Biochemist: The target is an SH3 domain-containing protein from Actinoallomurus, possibly just one domain of it: MAGSLLTAAPGHASVKPLTVGECNSCSCSHQNLDGRTGYLTATAVVRGGPEGACSYVSNEQNHPYMVYYCYVVNKYGNTWTYGRVSSGGGYIYGWVWDGHLSGDGSNKPCNE

The starting binder is this nanobody: QVQLQESGGGLVQAGGSLRLSCAASGTLSNVRSMGWYRQAPGKERELVAGIFKRDYLVYADSVKGRFTISRDNAKNTVYLQMNSLKPEDTAVYYCAVRILLSEEYGTRKDYWGQGTQVTVSS

Backbone model:
């Protein structure tokens, strides 16, 4: 896995171990572990972290396709998927609340 | 229509144990998550323990090592075993279940129990 020494691998004494499938902040490790393609089922904001208070990336009104990478559970018990959103002829990367994603988002927890 | 019935709450002394049960009345299919949440007065409702996609278990840090979530799929029941209870565990505990009504569209339905009071005396 790219970044596994920082996102999944032990042995970096100055870096906290990654929590599998959990993130309670706006700065969350992720990896492309799933790869399934889905789509946004509603107008949704792509964010920099897995909760509504996290930074804005984009507002996606056209129900674009998204490649799901992995998901986390936040402190509210909501699941959010990180992935690659097809937007405007290019790609946007970020977190989307699973309630706005086909198939309930990714089935692979991040940092697995 | 599904209703969730919680049981097992009550008053217990610190260091004690309780076992909460949440039984679903009706048919559950395509369950995506099952879990326990709690809310103390003046605080946000928080996840205590949950069973998420692909049966991944998540516990709040404050309860790890003390609480255990489990389920009995034949009975449509989820359990929370609470050991080594502390006064700060005092809250109303809610059971919640999320199902997927439409795989293609990702349509979800959340069911919540009425809540059961847990009070831990010092």
């Amino acid at each position: 896995m790219a970044g596994s020494l920082l996102t999944a691998a032990p042995g970096h004494a100055s870096v906290k171990p990654l929590t599998v499938g959990e993130c309670n902040s706006c700065s969350c490790s992720h990896q492309n572990l799933d790869g399934r393609t889905g789509y946004l089922t509603a107008t949704a904001v792509v964010r920099g972290g897995p909760e509504g208070a996290c930074s804005y990336v984009s507002n996606e009104q056209n129900h674009p396709y998204m490649v799901y990478y992995c998901y986390v559970v936040n402190k509210y018990g909501n699941t959010w998927t990180y992935g690659r959103v097809s937007s405007g002829g290019g790609y946007i990367y970020g977190w989307v609340w699973d309630g706005h994603l086909s198939g309930d988002g990714s089935n692979k927890p991040c940092n697995e | 229509q599904v209703q969730l019935q919680e049981s097992g709450g009550g008053l217990v002394q610190a260091g004690g144990s309780l076992r909460l049960s949440c039984a679903a009345s009706g048919t559950l299919s395509n369950v995506r998550s099952m879990g326990w949440y709690r809310q103390a007065p003046g605080k946000e409702r928080e996840l205590v323990a949950g069973i998420f996609k692909r049966d991944y278990l998540v516990y709040a840090d404050s309860v790890k090592g003390r609480f255990t979530i489990s389920r009995d799929n034949a009975k449509n029941t989820v359990y929370l075993q609470m050991n080594s209870l502390k006064p700060e565990d005092t809250a109303v505990y809610y059971c919640a279940v999320r199902i997927l009504l439409s795989e293609e569209y990702g349509t979800r339905k959340d069911y919540w129990g009425q809540g059961t009071q847990v009070t831990v005396s010092s």

Numbering sequentially along each chain, how does it sit?

Structural biologist: All the structures and binding effects we discuss are computed, not measured. In CDR2, K53 forms salt bridges with target D98 and D104, while F52 rests against target V73 and T79. From CDR3, L100 and R108 also reach target D104. Framework residues Y37, E44 and L47 meet the target's K75 to G77 stretch. This is our first template, the best design so far, on which swaps are made.

Biochemist: What do E104D and R108L do in the first round?

Structural biologist: The modelled interaction gets weaker. Binder position 104 keeps its backbone hydrogen bond with target Y39, but leucine trades R108's salt bridge to target D104 for simple contact and loses target D98 and G99. That is the likelier cost, though the swaps aren't separated.

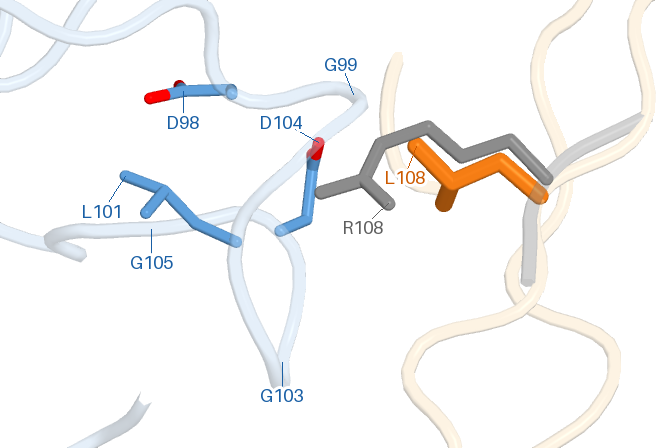
R108L, with the old side chain gray, the new one orange, and target residues including D98, G99 and D104 blue. Throughout, dashed lines are the polar contacts of just the one model drawn; the text goes by what most predictions agree on, which may be fewer bonds.

Biochemist: And R98H with Y105R?

Structural biologist: Predicted binding is far weaker, with no reliable placement of the nanobody. In the template, R98 only grazes target N78, and Y105 skims target Y39, T41 and S102, so the contacts don't explain the loss.

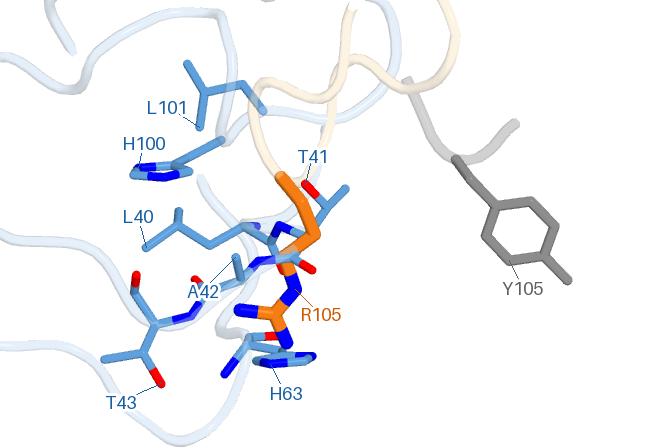
Y105R overlaid on the template's pose, near target T41, H63 and H100.

Biochemist: How about K53H and R108W?

Structural biologist: They are predicted to impair binding severely, leaving no dependable pose. Both original residues form salt bridges with target D104, and neither tryptophan nor a mostly neutral histidine is likely to replace that charge.

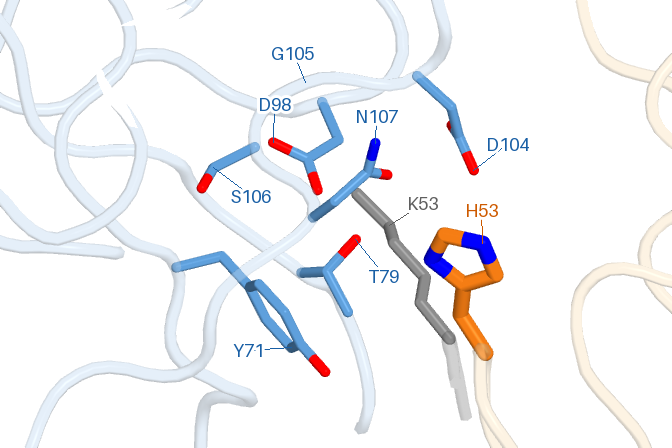
K53H among target Y71, D98 and D104.

Biochemist: What does R98N do alone?

Structural biologist: The modelled interaction gets much weaker, and the pose becomes uncertain. So this arginine matters, for reasons its faint contact with target N78 doesn't reveal.

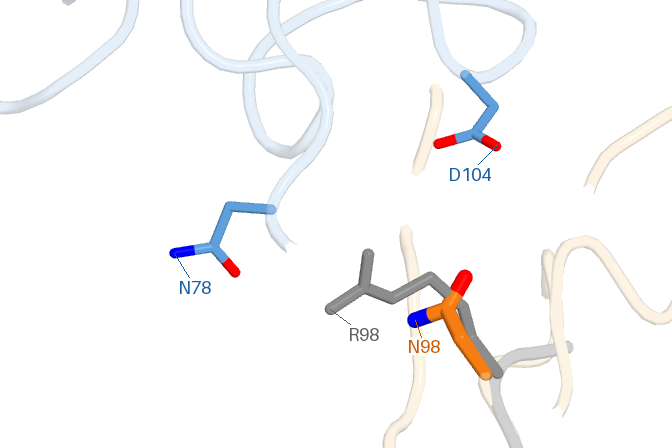
R98N overlaid on the template's pose, near target N78 and D104.

Biochemist: What about F52L with Y56G?

Structural biologist: That variant is predicted to bind far more weakly and can't be placed reliably. It removes the rings lying against target V73 and T79, and against target P109. Smaller residues may cover those surfaces poorly, but either swap could be responsible.

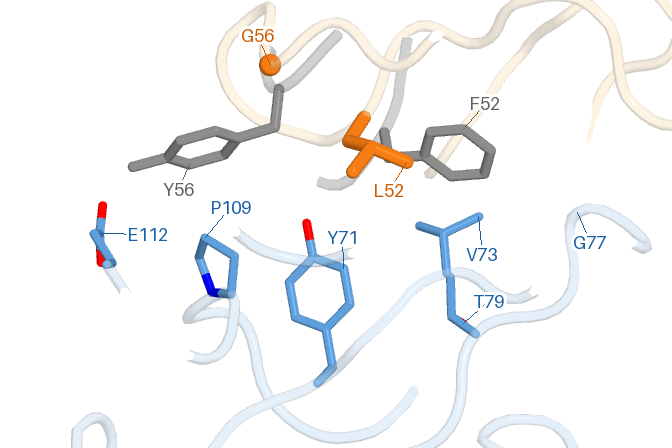
F52L and Y56G overlaid on the template's pose, near target V73, T79 and P109.

Biochemist: And L100S?

Structural biologist: Predicted binding falls sharply, with no trustworthy pose. L100 leans against target D104, and a small polar serine perhaps leaves the salt bridges there less sheltered from water.

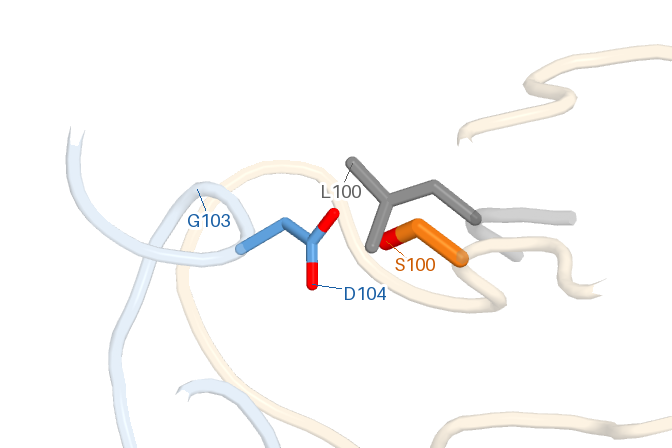
L100S overlaid on the template's pose, beside target G103 and D104.

Biochemist: What if F52L comes with L100Y?

Structural biologist: The modelled interaction again gets far weaker, and the new contacts can't be read. Leucine may fit target V73 and T79 less well than a ring, or tyrosine may crowd target D104.

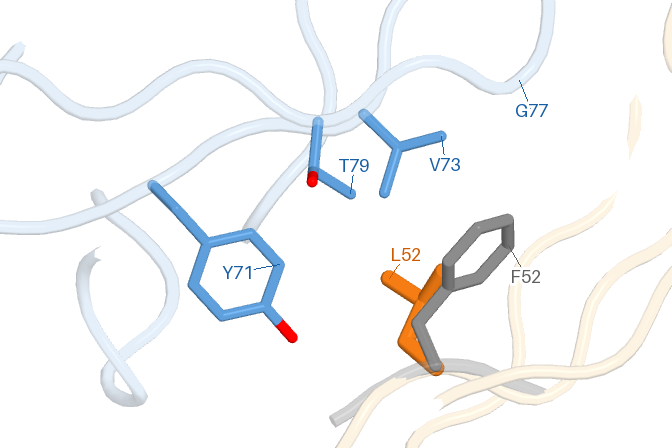
F52L overlaid on the template's pose, near target V73, G77 and T79.

Biochemist: How do K53R and Y105F fare?

Structural biologist: Predicted binding is essentially unchanged, so the template stays. R53 keeps the salt bridge to target D98 and the hydrogen bonds to the backbone of target D104 and S106. It loses the bridge to target D104 but gains a backbone hydrogen bond with target Y71. F105, like tyrosine, makes only glancing contact. Preserving the charge and the ring seems sufficient.

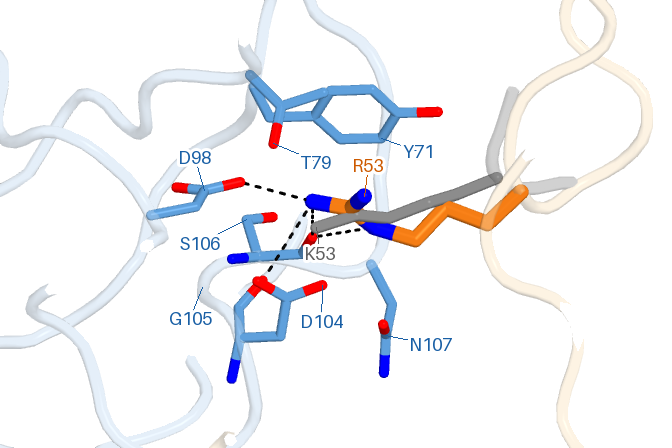
K53R near target Y71, D98 and D104, with the old binder overlaid on the new pose.

Biochemist: And K53F?

Structural biologist: It is predicted to impair binding greatly, and no clear pose emerges. Phenylalanine could lie against target Y71, but its side chain offers neither salt bridges nor hydrogen bonds, which suggests this site needs a cation.

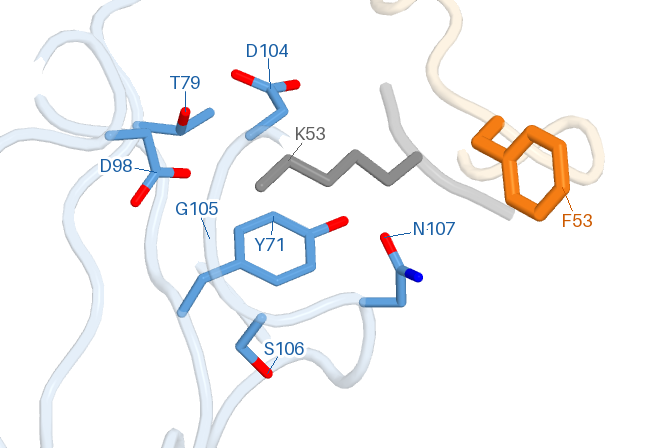
K53F overlaid on the template's pose, near target Y71, D98 and D104.

Biochemist: What happens with Y105N?

Structural biologist: The nanobody is predicted to bind much more weakly, with its placement in doubt. Y105's light contacts don't account for that, though the tolerance of phenylalanine points to a role for the ring.

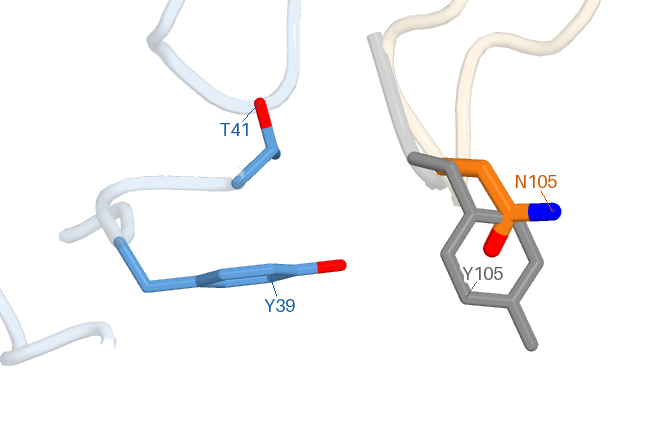
Y105N overlaid on the template's pose, near target Y39 and T41.

Biochemist: What about F52I with R108Y?

Structural biologist: The modelled interaction gets far weaker, without a credible pose. The ring against target V73 and T79 and a salt bridge to target D104 go together, so this round can't apportion blame.

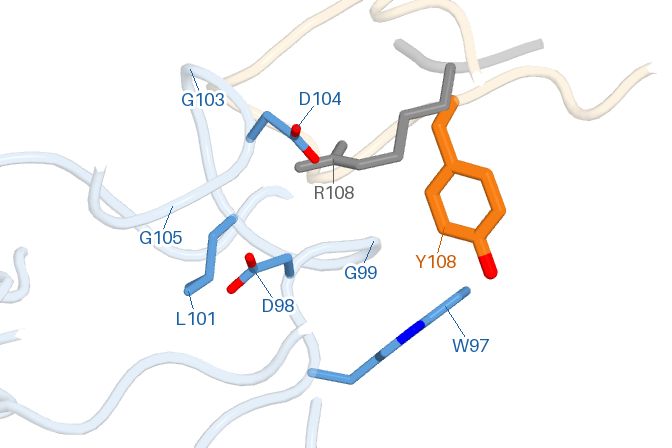
R108Y overlaid on the template's pose, near target W97, G99 and D104.

Biochemist: And R108K by itself?

Structural biologist: It is predicted to bind more weakly. Lysine retains the salt bridge to target D104 but loses arginine's packing against target D98 and G99. Charge alone appears insufficient here.

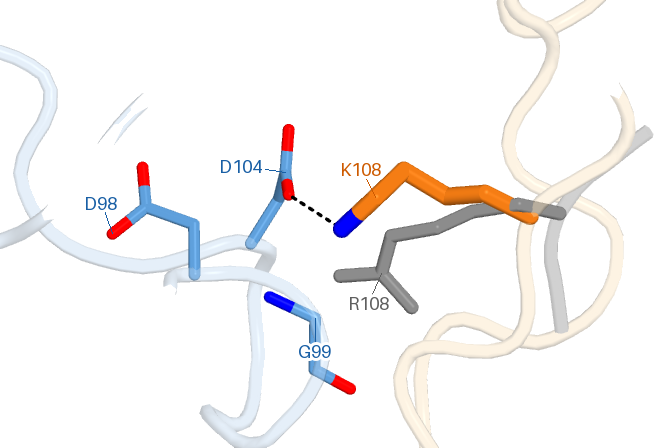
R108K near target D98, G99 and D104, with the old binder overlaid on the new pose.

Biochemist: What does Y59H do?

Structural biologist: It is predicted to improve binding, and this becomes the template. Tyrosine brushes target E22, and histidine brushes target V20 and E22. The pose shifts, with binder K53 gaining contact with target T79 and binder K64 losing its salt bridge to target E22. Those changes don't clearly explain the gain.

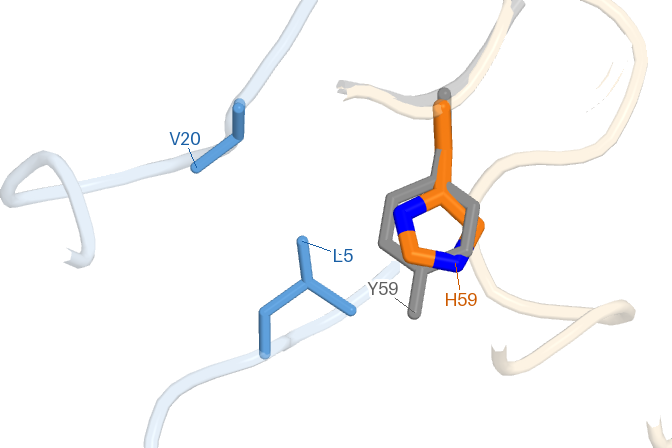
Y59H near target L5 and V20, with the old binder overlaid on the new pose.

Biochemist: How about E103Y with R108Y?

Structural biologist: The modelled interaction gets stronger, and both swaps carry forward. Y103 keeps the backbone hydrogen bond to target G103 and now rests against it. Y108 gives up the salt bridge but lies against target W97, G99 and D104, hydrogen bonding to the latter two. A broad side chain with a polar tip may suit this spot. Neither swap is isolated, but R108Y is evidently tolerable here, which casts suspicion on F52I earlier.

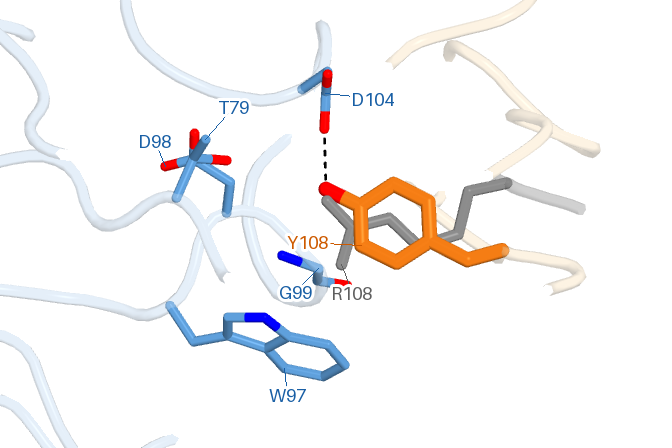
R108Y beside target W97, G99 and D104.

Biochemist: And G106S?

Structural biologist: This variant is predicted to bind more tightly and takes over as template. Glycine hardly reaches target G99 and L101, whereas serine nestles against G99 and hydrogen bonds to the backbone of target D98, L101 and D104. Its small hydroxyl group seems well matched to that loop. Binder R32 also gains a salt bridge to target D98, while K53 loses its bridge to target D104.

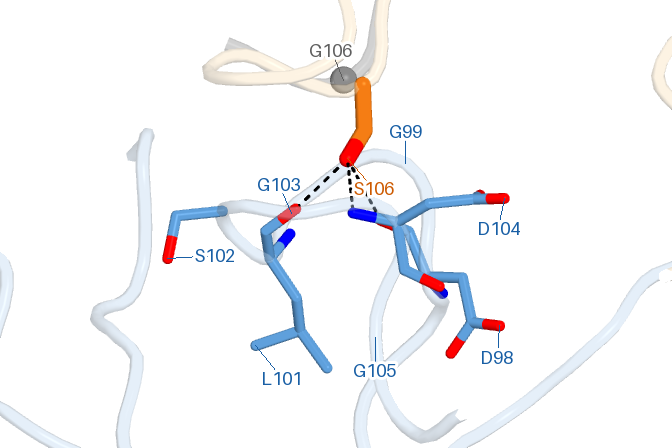
G106S beside target D98, G99, L101 and D104.

Biochemist: What comes of Y105Q and Y108L?

Structural biologist: Predicted binding is much weaker. The pose shifts, and Q105 only skims target T41, where tyrosine sits snugly. L108 keeps target W97 but loses target D98, G99 and the hydrogen bond to D104. Either lost ring could matter.

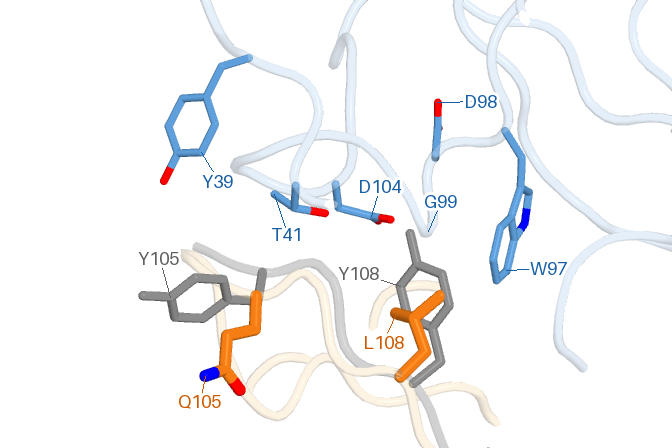
Y108L and Y105Q near target T41, W97 and D104.

Biochemist: What about R32N with Y56T?

Structural biologist: Together they are predicted to improve binding, and both join the template. R32's contacts with target T79, D98 and D104 give way to a hydrogen bond from N32 to target D104. T56 exchanges tyrosine's packing against target L18, V20 and P109 for a hydrogen bond to target Y71. Binder K53 regains its salt bridge to target D104, so removing a competing cation may help, though neither swap can take sole credit.

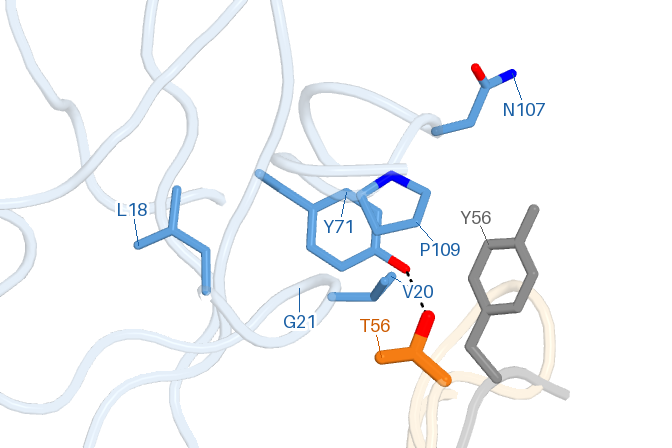
Y56T near target L18, V20, Y71 and P109.

Biochemist: And R54K with S106N?

Structural biologist: The modelled interaction gets weaker. Unlike R54, which rests on target N107, lysine finds no lasting partner. N106 still hydrogen bonds to the backbone of target D98 and L101, but switches from the backbone of target D104 to its side chain. The lost contact or the extra bulk could be the cost.

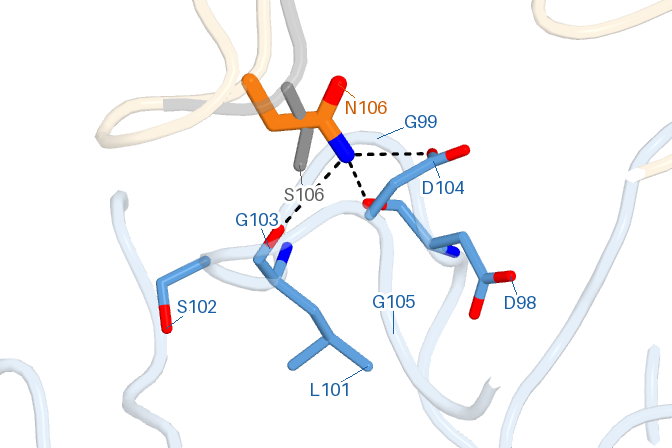
S106N beside target D98, L101 and D104.

Biochemist: How do R54D and E104D fare?

Structural biologist: They are predicted to impair binding heavily, leaving no reliable pose. In the template, R54 meets target N107, and E104 hydrogen bonds to target Y39 and G103. Reversing a charge near an acidic patch may cause repulsion, and the shorter side chain at binder position 104 may reach target Y39 less well.

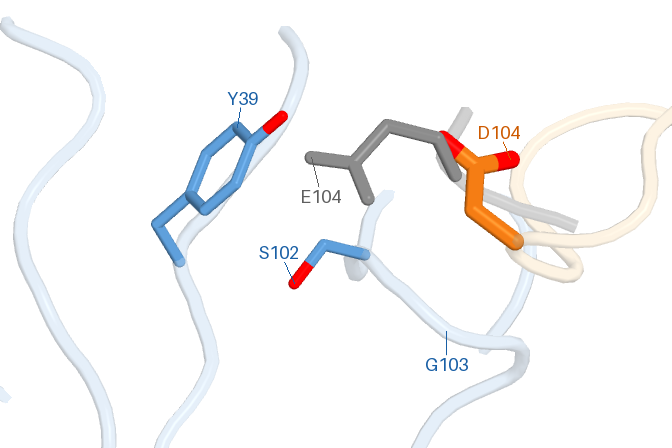
E104D overlaid on the template's pose, near target Y39, S102 and G103.

Biochemist: Which design is best overall?

Structural biologist: The one carrying R32N, Y56T, Y59H, E103Y, G106S and R108Y, which is predicted to bind far more tightly than the start: QVQLQESGGGLVQAGGSLRLSCAASGTLSNVNSMGWYRQAPGKERELVAGIFKRDTLVHADSVKGRFTISRDNAKNTVYLQMNSLKPEDTAVYYCAVRILLSYEYSTYKDYWGQGTQVTVSS

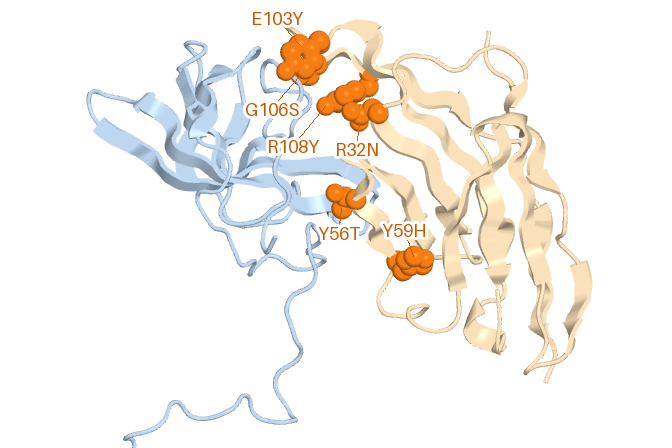
The final complex, with the target pale blue, the binder pale orange and side chains that differ from the start as orange spheres.

Biochemist: So what does this target want from a binder?

Structural biologist: The predictions favor surrounding the target's acidic D98 to D104 loop with complementary side chains. On the binder, that means lysine or arginine at 53, serine at 106 to bond with the loop's backbone, leucine at 100, and a broad hydrogen bond donor such as tyrosine at 108. They also favor keeping R98 and an aromatic ring at 105, and adopting H59, although the contacts there look modest. Support for binder F52, R54, E104, N32, T56 and Y103 comes only from paired swaps.

The predictions argue against removing the charge at 53 or 98, shrinking 100 to serine, or putting lysine at 108. Less certainly, they disfavor aliphatic residues at 52 or 108 and an acid at 54. Positive charge seems to help only at particular sites, and elsewhere around this loop the predictions favor close fit and neutral hydrogen bonds.